# Shaping a minibinder against a DUF402 protein

The surface covered by this binder is built mostly from strands and loops, with a helix also contributing. It mixes prolines, aliphatic side chains and rings with polar groups and aspartates. It belongs to a DUF402 domain-containing protein from Bacillales.

Target sequence: MHVIERKKRYDGTVTEYRCRLVRRREREMVLLYAIPQPFKLNAASWTVHIPAGTYTVAYYWEHLPYNVYHWRTPAGISLGSYFNIVKDTCIAENCVSYTDMIVDVMVMPNGDYAVLDEDELPAPLDVFENGRVKSSVDQLLRHLDEVMRYLYEETDRLIEAGNIKGIVRL

Starting binder, 70 residues: RRRRWRVRLTKEQMKALAEELVREVGGEEAEELLRAAEALLDESVSEDAKRRHRARAEEILAKYFGFNFR

The two are predicted to dock like this:
């Protein structure tokens, strides 16, 4: 089954992706998407390599100001997690939509993190959107250990249960 | 900053990452990682040598993928 991920960028541009539905709950959703091209991510003092064929296990919550791309290789290895700071997450039957708030948080497999794209903001982080984006980042960072533990455990459970085709733990 | 999270990778998982690193990035360290991972799976390699290969593989994996093996 496929679900549309609809991202409204801050500049008003809308981007849509067809993703595989992994799991749905009333106000939560998990989608799957394979990364088609390799890329590097530069964050603070790191450069992280993400190979082609890495799966994005994407988590959405209507009640949280973020969603996350949790990256797993076909062998089940976590390569990190990329949190998008968002507003207005809406989970519908065949679509999850949200507004992207420019700022992201990259979390490395070792637990180190960096706040990304602050330099793209039209105002300082603590002023942008009346401080809501700063508040959202702070909320994420305050609960980061708990969220990351959930991502690792729940993704492992979904893989083991056979809910994610294309990932086989080695 | 955050507390470090330890990971454990099987020998097979290390080889899979090594193959991806060679394919996508290449270079001396990628080839060295692949050789180390292959040595870990080779039954003729002594346990002392395997310990050295694992240590080197973990060093390279930490550099390229951000793992913490300690």
């Amino acid at each position: 089954m496929h679900v549309i991920e609809r991202k409204k960028r801050y500049d008003g541009t809308v981007t849509e992706y067809r993703c595989r539905l992994v799991r749905r709950r009333e106000r939560e959703m998990v989608l799957l998407y394979a990364i088609p091209q390799p890329f590097k991510l530069n964050a603070a003092s790191w450069t992280v390599h993400i190979p082609a064929g890495t799966y994005t296990v994407a988590y959405y919550w209507e009640h949280l100001p973020y969603n996350v791309y949790h990256w797993r290789t076909p062998a089940g290895i976590s390569l990190g997690s990329y949190f998008n700071i968002v507003k207005d997450t809406c989970i519908a039957e065949n679509c999850v939509s949200y507004t992207d708030m420019i700022v992201d948080v990259m979390v490395m497999p070792n637990g180190d993190y960096a706040v990304l794209d602050e330099d793209e903001l039209p105002a300082p982080l603590d002023v942008f959107e009346n401080g809501r984006v700063k508040s959202s980042v702070d909320q994420l960072l305050r609960h980061l250990d708990e969220v990351m533990r959930y991502l690792y455990e729940e993704t492992d459970r979904l893989i083991e249960a056979g809910n994610i085709k294309g990932i086989v733990r080695l | 900053r955050r507390r470090r999270w330890r990971v454990r990778l099987t020998k097979e998982q290390m080889k899979a990452l090594a193959e991806e690193l060679v394919r996508e990035v290449g270079g001396e360290e990628a080839e060295e990682l692949l050789r180390a991972a292959e040595a870990l799976l080779d039954e003729s390699v002594s346990e002392d040598a395997k310990r050295r290969h694992r240590a080197r593989a973990e060093e390279i994996l930490a550099k390229y993928f951000g793992f913490n093996f300690r």

Every statement about binding comes from a predicted interface, so structures and outcomes alike are computed, not measured. Each variant is made from the best design so far, called the current lead, and compared with it. Substitutions are always in the binder, and target residues are identified as such.

## Variant 1: E20Y/E24D

E20Y/E24D seems to enhance predicted affinity greatly. The starting binder cannot be placed reliably on the target, whereas this variant docks with its first helix against the site. Y20 rests on target P51 and T73. D24 lies against target P38 and H49, and hydrogen-bonds to that histidine and to the backbone of target A52.

An aromatic ring suits the nonpolar face of a proline, and aspartate holds its carboxylate on a shorter, less flexible arm than glutamate. Either change could be responsible, and both pass into the new lead.

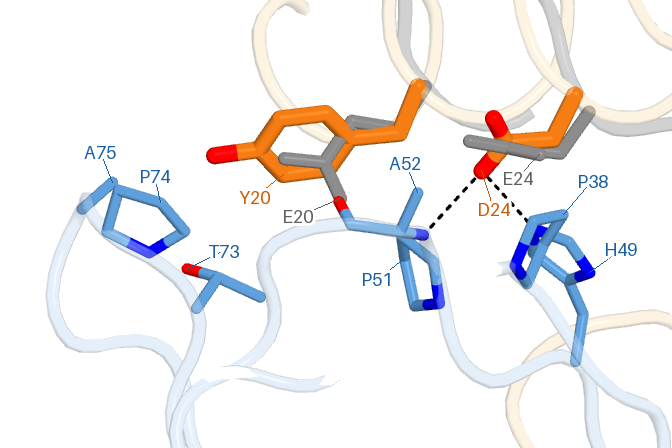
E20Y and E24D near target P38, H49, P51, A52 and T73, with old side chains in gray, new ones in orange and target residues in blue. In every panel, a dashed line is a polar contact in that particular model; a bond that most other predictions lack is treated as absent in the text.

## Variant 2: R3Q/D24W

With R3Q/D24W, the binder is predicted to bind much less readily. In the N-terminal loop, Q3 meets target N110, giving up the bond from the R3 backbone to target D112. W24 still touches target P38 but loses the aspartate's hydrogen bonds, and R23 and Y64 also lose bonds to the target backbone. A bulky indole may fit this polar spot poorly. The lead is unchanged.

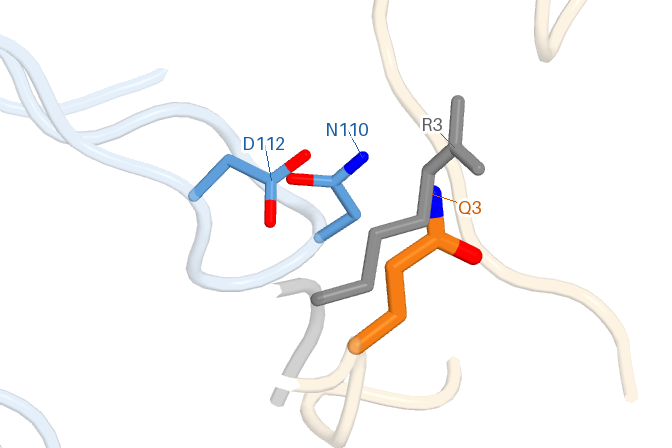
R3Q beside target N110 and D112.

## Variant 3: E43D/H53Y/F65Y

The E43D/H53Y/F65Y combination boosts computed affinity for the target. Positions 43 and 53 make no lasting contact before or after. In the third helix, Y65 keeps the phenylalanine's contacts with target H49 and P51 and also reaches target L79. This makes F65Y the likeliest contributor, although it is not tested alone. All three substitutions enter the current lead.

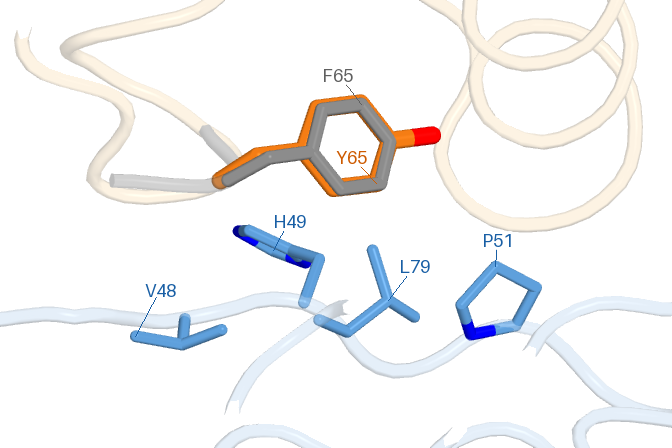
F65Y among target V48, H49, P51 and L79.

## Variant 4: E12L/L17N/N68K

E12L/L17N/N68K appears to diminish predicted affinity sharply, leaving no reliable binding arrangement. In the lead, E12 lies against target L170, L17 covers target I77, and N68 grazes target N110 and D112. Putting a polar amide opposite an isoleucine is a plausible cause, though the other changes may share the blame. The variant is dropped.

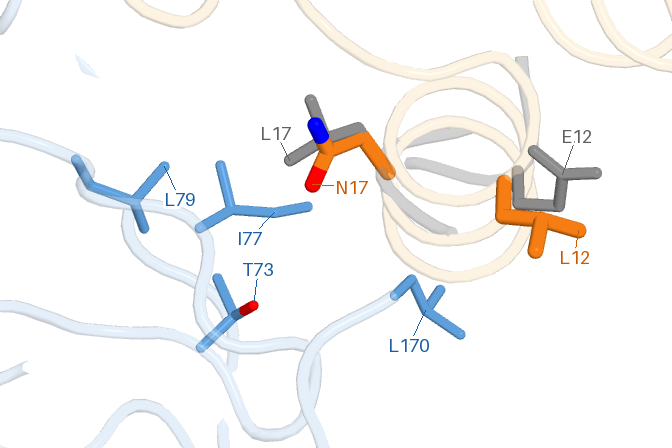
L17N and E12L laid onto the lead's pose, near target T73, I77, L79 and L170.

## Variant 5: A16Y/Y65G

Carrying A16Y/Y65G, the binder is expected to bind far less readily. Y16 spreads over target T73, A75, I77 and L170, a patch that alanine hardly reaches. G65, however, has no ring to lay against target H49, P51 and L79. The binder shifts, and R2 and R3 lose contacts with target D112. The added surface apparently cannot offset these losses, and the lead stands.

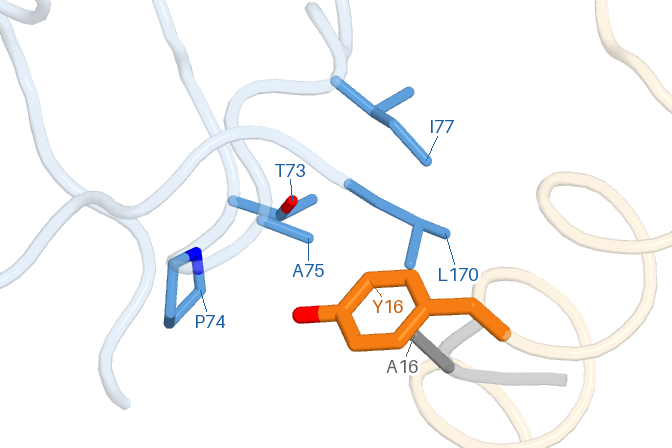
A16Y against target T73, A75, I77 and L170.

## Variant 6: A16L/Y20W/N68D

The A16L/Y20W/N68D substitutions compromise modelled affinity. Locally, contact grows: L16 meets target L170, W20 adds target P74 to the tyrosine's partners, and D68 meets target N110. Elsewhere, R3 stops leaning on target D145, and V7 leaves target P109 and N110. Larger side chains on the helix may seat the binder in a way that costs the loop its grip. None is kept.

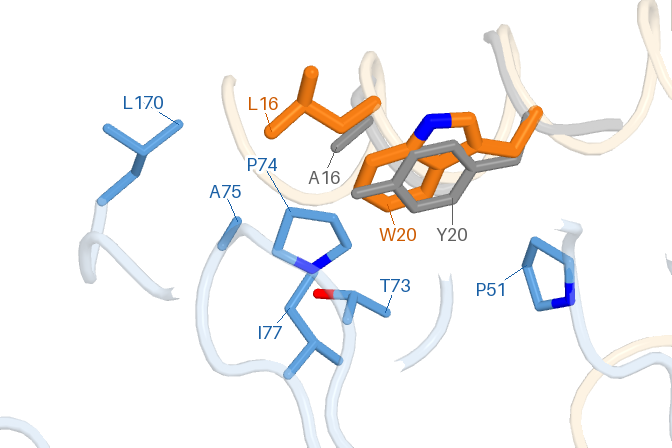
Y20W and A16L near target P51, T73, P74 and L170.

## Variant 7: V7L/L9A

V7L/L9A seems to lower predicted affinity. L7 retains target P109 but not N110, and A9 loses the leucine's light touch on target I77. Y20 and D24 gain hydrogen bonds, while R2 and R3 give up contacts with target aspartates. These small hydrophobic residues may help position the loop that precedes them. The lead keeps V7 and L9.

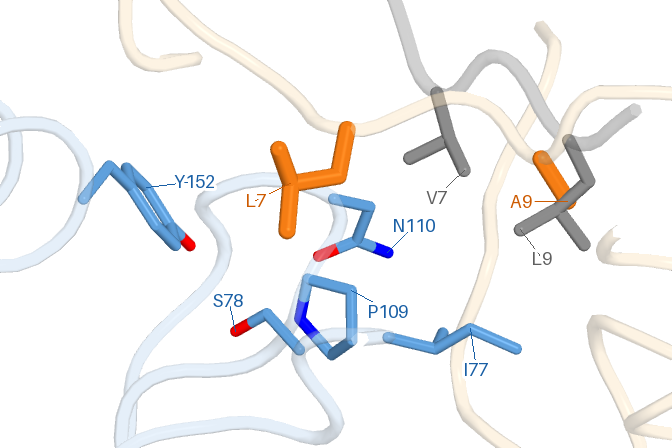
V7L and L9A near target I77, P109 and N110.

## Variant 8: E12K/L17F/Y65H

With E12K/L17F/Y65H, the modelled binder engages the target much less readily. K12 only brushes target L170, and F17 contacts target L79 instead of I77. H65 hydrogen-bonds to the target backbone at T47, H49 and L79, but no longer covers target P51. R2 and R3 lose contacts with target D112 as well. New hydrogen bonds must compete with water, so they may not repay lost nonpolar packing. The lead is retained.

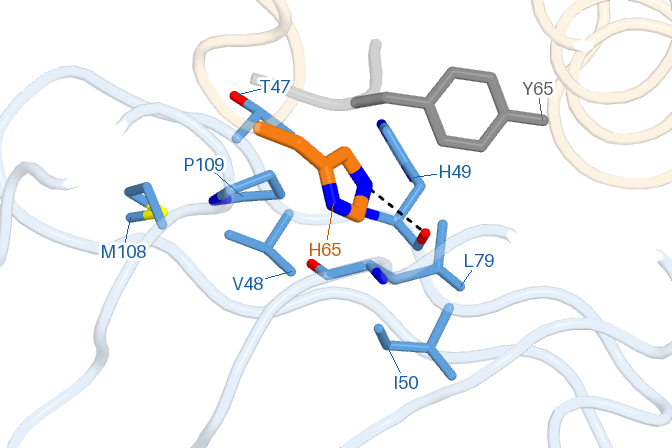
Y65H among target T47, V48, H49, L79 and P109.

## Variant 9: R3N/E12W/N68Q

The R3N/E12W/N68Q set weakens predicted affinity. In the current lead, R3 pairs its backbone with target G111 and D112, bonds to the backbone of target L141, and forms a salt bridge with target D145. Short, neutral N3 merely grazes target N110. W12 loses target L170, while Q68 stays peripheral. Losing arginine's reach and charge is a reasonable explanation, and the variant is set aside.

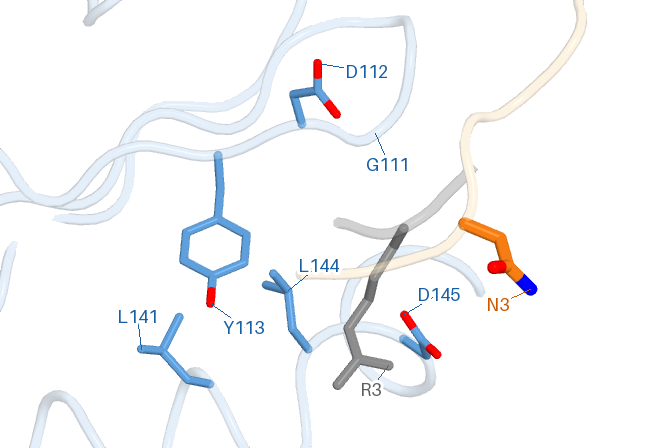
R3N near target G111, D112, L141, L144 and D145.

## Variant 10: R70D

R70D appears to enhance computed affinity. Neither residue at this C-terminal position makes steady contact with the target, so direct contacts do not explain the gain. Elsewhere, Y20 gains a hydrogen bond to target T73 and contact with target P74, and F67 reaches target L79, while R2 and R3 lose some contacts. The charge reversal may act indirectly on how the binder sits. This variant becomes the current lead.

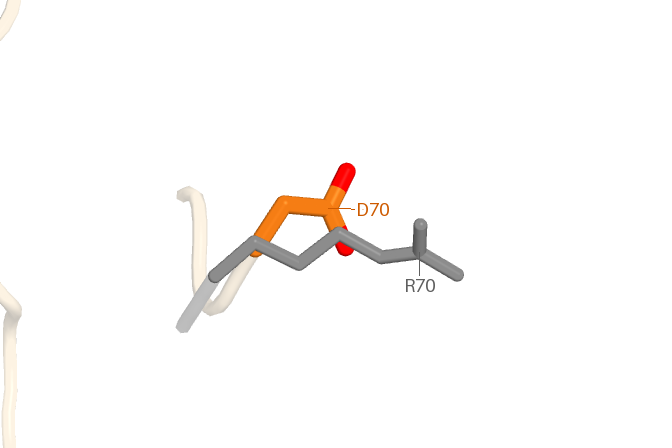
R70D, with no target residue close enough to draw.

## Variant 11: L9P/E12D/Q13K

Given L9P/E12D/Q13K, the binder is predicted to bind far less readily. Q13 lies against target I77 and L170 and hydrogen-bonds to the latter's backbone, whereas K13 keeps only the isoleucine contact. Position 12 remains marginal. P9 loses a light contact with target I77, and W5 and V7 loosen their hold on target N110 and P109, perhaps because proline restricts the loop's backbone. The lead stays.

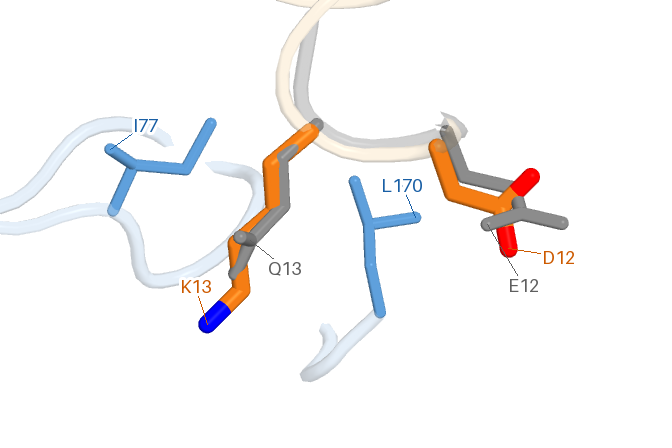
Q13K and E12D beside target I77 and L170.

## Variant 12: R4T/W5M/Y20L

The R4T/W5M/Y20L substitutions compromise expected affinity. T4 loses the arginine's salt bridge to target D145 and its backbone pairing with target N110. W5 spans target P109, N110, G111, M148 and Y152, but the narrower M5 rests only on the tyrosine, though its backbone still bonds to target N110. L20 preserves packing with target P51 and T73 but lacks a hydroxyl, and the bonds to target T73 and A75 disappear. Any of these losses could contribute, and none of the changes is adopted.

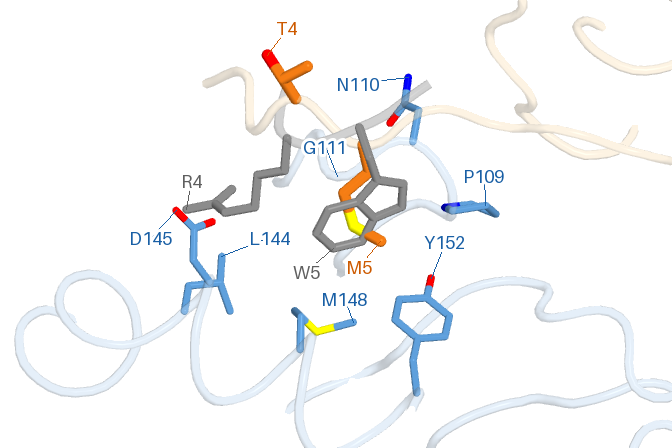
W5M and R4T near target P109, N110, D145, M148 and Y152.

## Variant 13: R23E/N68S

R23E/N68S seems to diminish predicted affinity greatly. R23 hydrogen-bonds to the backbone of target A52, while E23 makes no lasting contact. Glutamate cannot donate to a backbone carbonyl as arginine can, which may explain the loss, since S68 is as peripheral as N68. V7 also leaves its target partners, and Y20 loses its bond to target T73. The lead is unchanged.

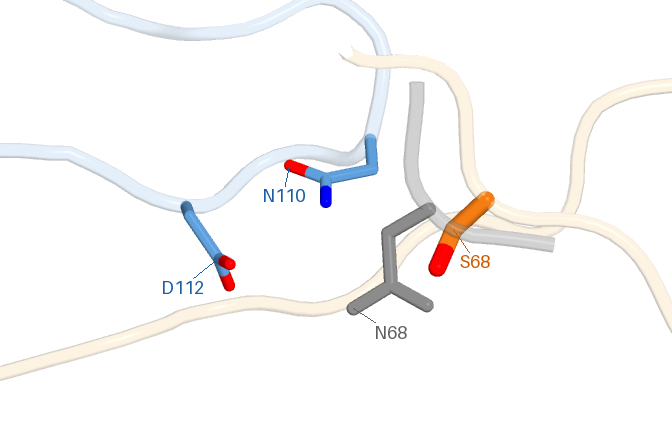
N68S beside target N110 and D112.

## Variant 14: R1K/R3K/L21I

With R1K/R3K/L21I, the binder is computed to bind much less readily. Neither lysine holds the target, whereas R1 brushes target D112 and Y113 and the R3 backbone bonds to that aspartate. I21 loses the leucine's contact with target H49. Charge and hydrophobicity are conserved, so side-chain shape probably matters at one or more of these positions. The lead stands.

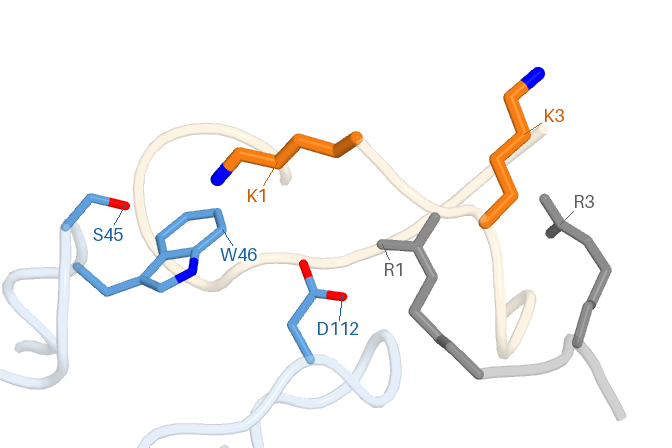
R3K and R1K near target S45, W46 and D112, with the old binder laid onto the new pose.

## Variant 15: Q13F/Y20E/N68A

The Q13F/Y20E/N68A combination severely compromises predicted affinity, and the binder can no longer be placed with confidence. E20 removes the ring that covers target P51, T73 and P74, and F13 lacks the amide suited to bonding with target L170. A68 replaces only a glancing contact. The starting design also has E20 and no dependable placement, which points toward position 20 without isolating it. The variant is discarded.

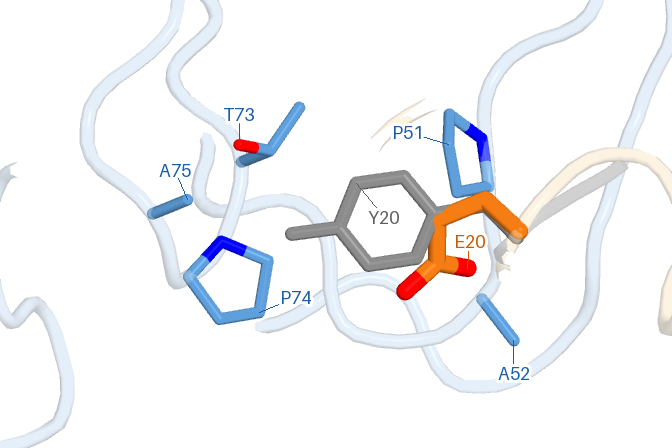
Y20E laid onto the lead's pose, near target P51, T73, P74 and A75.

## Variant 16: Y65I

Y65I appears to reduce modelled affinity sharply. Tyrosine sits firmly against target H49, P51 and L79, while isoleucine only skims this region. Distant hydrogen bonds, from W5 to target N110 and from Y20 to target T73, also go. Because this substitution comes alone, it is good evidence that hydrophobicity is insufficient here and that a long, flat ring fits better. Y65 stays.

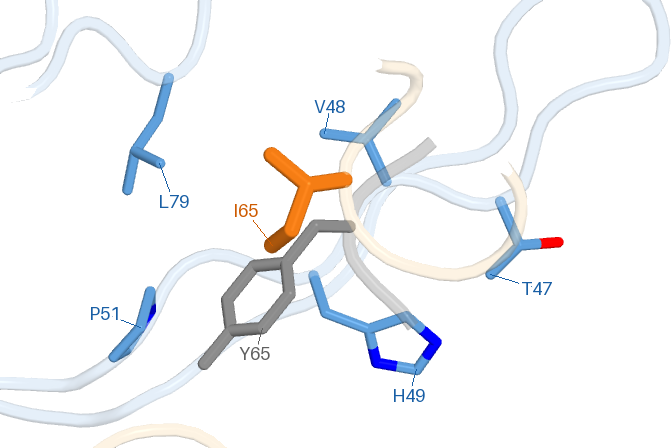
Y65I among target V48, H49, P51 and L79.

## Variant 17: R4L/L17A/D24N

Bearing R4L/L17A/D24N, the binder is expected to bind far less readily, and no convincing complex emerges. L4 cannot form a salt bridge with target D145, and A17 offers little to target I77. N24 neutralizes the side chain next to target P38 and A52. With separate parts of the interface altered at once, the effects cannot be apportioned. The lead is retained.

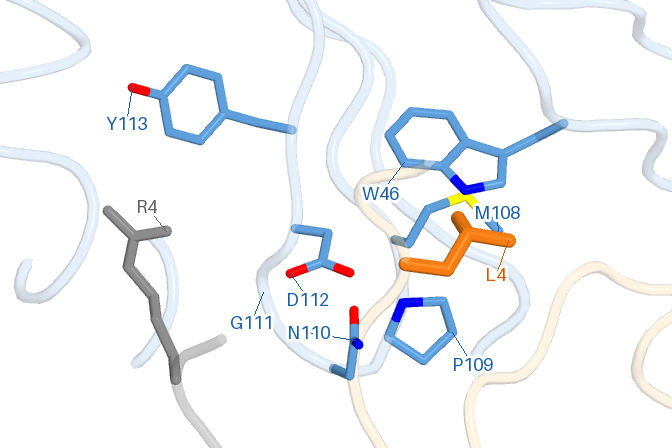
R4L laid onto the lead's pose, near target P109, N110, G111 and D112.

## Variant 18: A16M/R23N/D24Y

The A16M/R23N/D24Y substitutions greatly weaken computed affinity. M16 reaches target A75 and Y24 keeps contact with target P38, but positions 23 and 24 both lose their hydrogen bonds to the backbone of target A52. As with D24W, an aromatic ring seems a poor exchange for this polar attachment. None is carried forward.

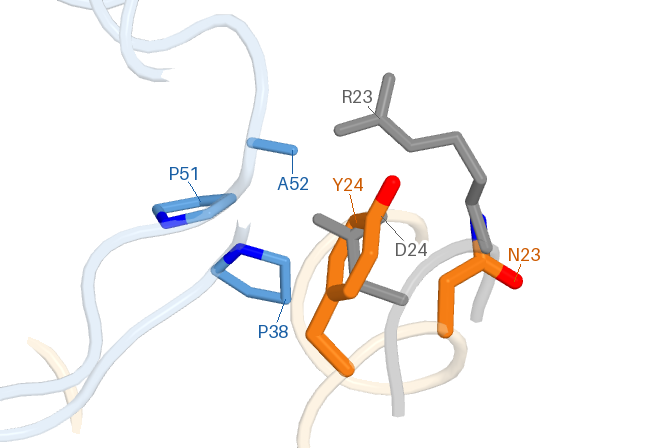
D24Y and R23N beside target P38, P51 and A52.

## Variant 19: R23Y/F67L

R23Y/F67L seems to diminish predicted affinity steeply. Y23 loses the bond to target A52, and L67 touches target P109 without also spanning to target L79 as phenylalanine does. D24 gains contact with target H49, while Y64 stops resting on it. Either substitution could account for the decline, and the lead remains.

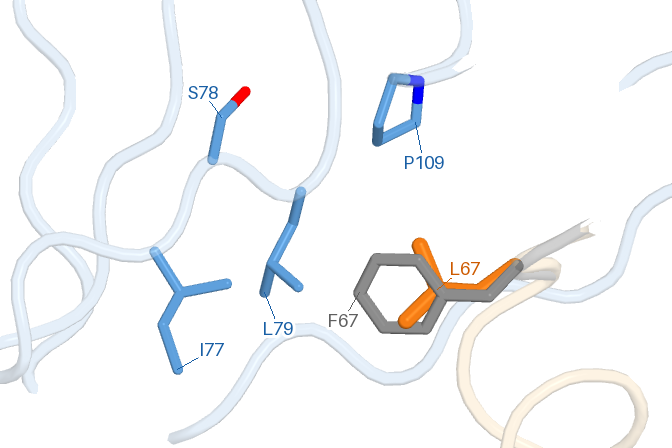
F67L near target I77, S78, L79 and P109.

## The resulting design

The best design is variant 10, which carries E20Y/E24D/E43D/H53Y/F65Y/R70D. Its interface is confidently modelled, and its predicted binding is far better than that of the start.

Final sequence: RRRRWRVRLTKEQMKALAEYLVRDVGGEEAEELLRAAEALLDDSVSEDAKRRYRARAEEILAKYYGFNFD

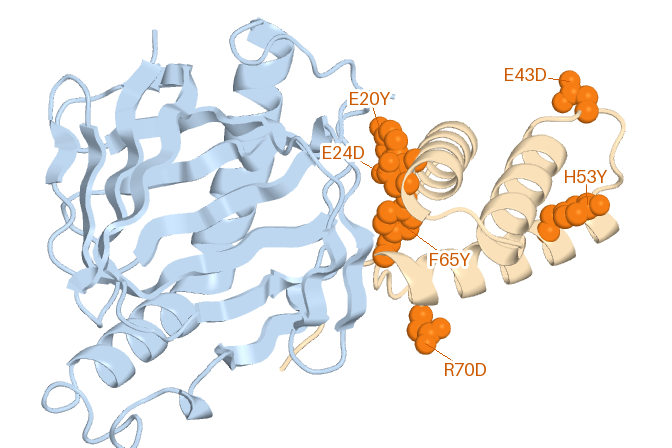
The whole final complex, with the target in pale blue, the binder in pale orange and side chains that differ from the start as orange spheres.

## What this target wants from a binder

The predictions favor tyrosines at binder positions 20 and 65, both against target P51. Y20 combines ring packing with hydrogen bonds to target T73 and A75, while Y65 covers target H49 and L79. Around them, the favored nonpolar contacts are L17 on target I77, L21 on target H49, and F67 across target L79 and P109.

They also favor polar side chains that reach the target backbone: R23 and D24 at target A52, and Q13 at target L170. The N-terminal loop does best with arginines near target D112 and D145, a broad W5 ring reaching target M148 and Y152, and a compact V7 beside target P109 and N110. Aspartate is preferred to arginine at position 70, without a direct contact to explain it.

The models disfavor small or aliphatic replacements for Y65, glutamate at 20, aromatic bulk at 24, and loss of the arginines at 3, 4 or 23. Variants that enlarge A16 or replace L17 also fare worse. Only Y65I and R70D are tested alone, so the remaining preferences are inferences from combined substitutions.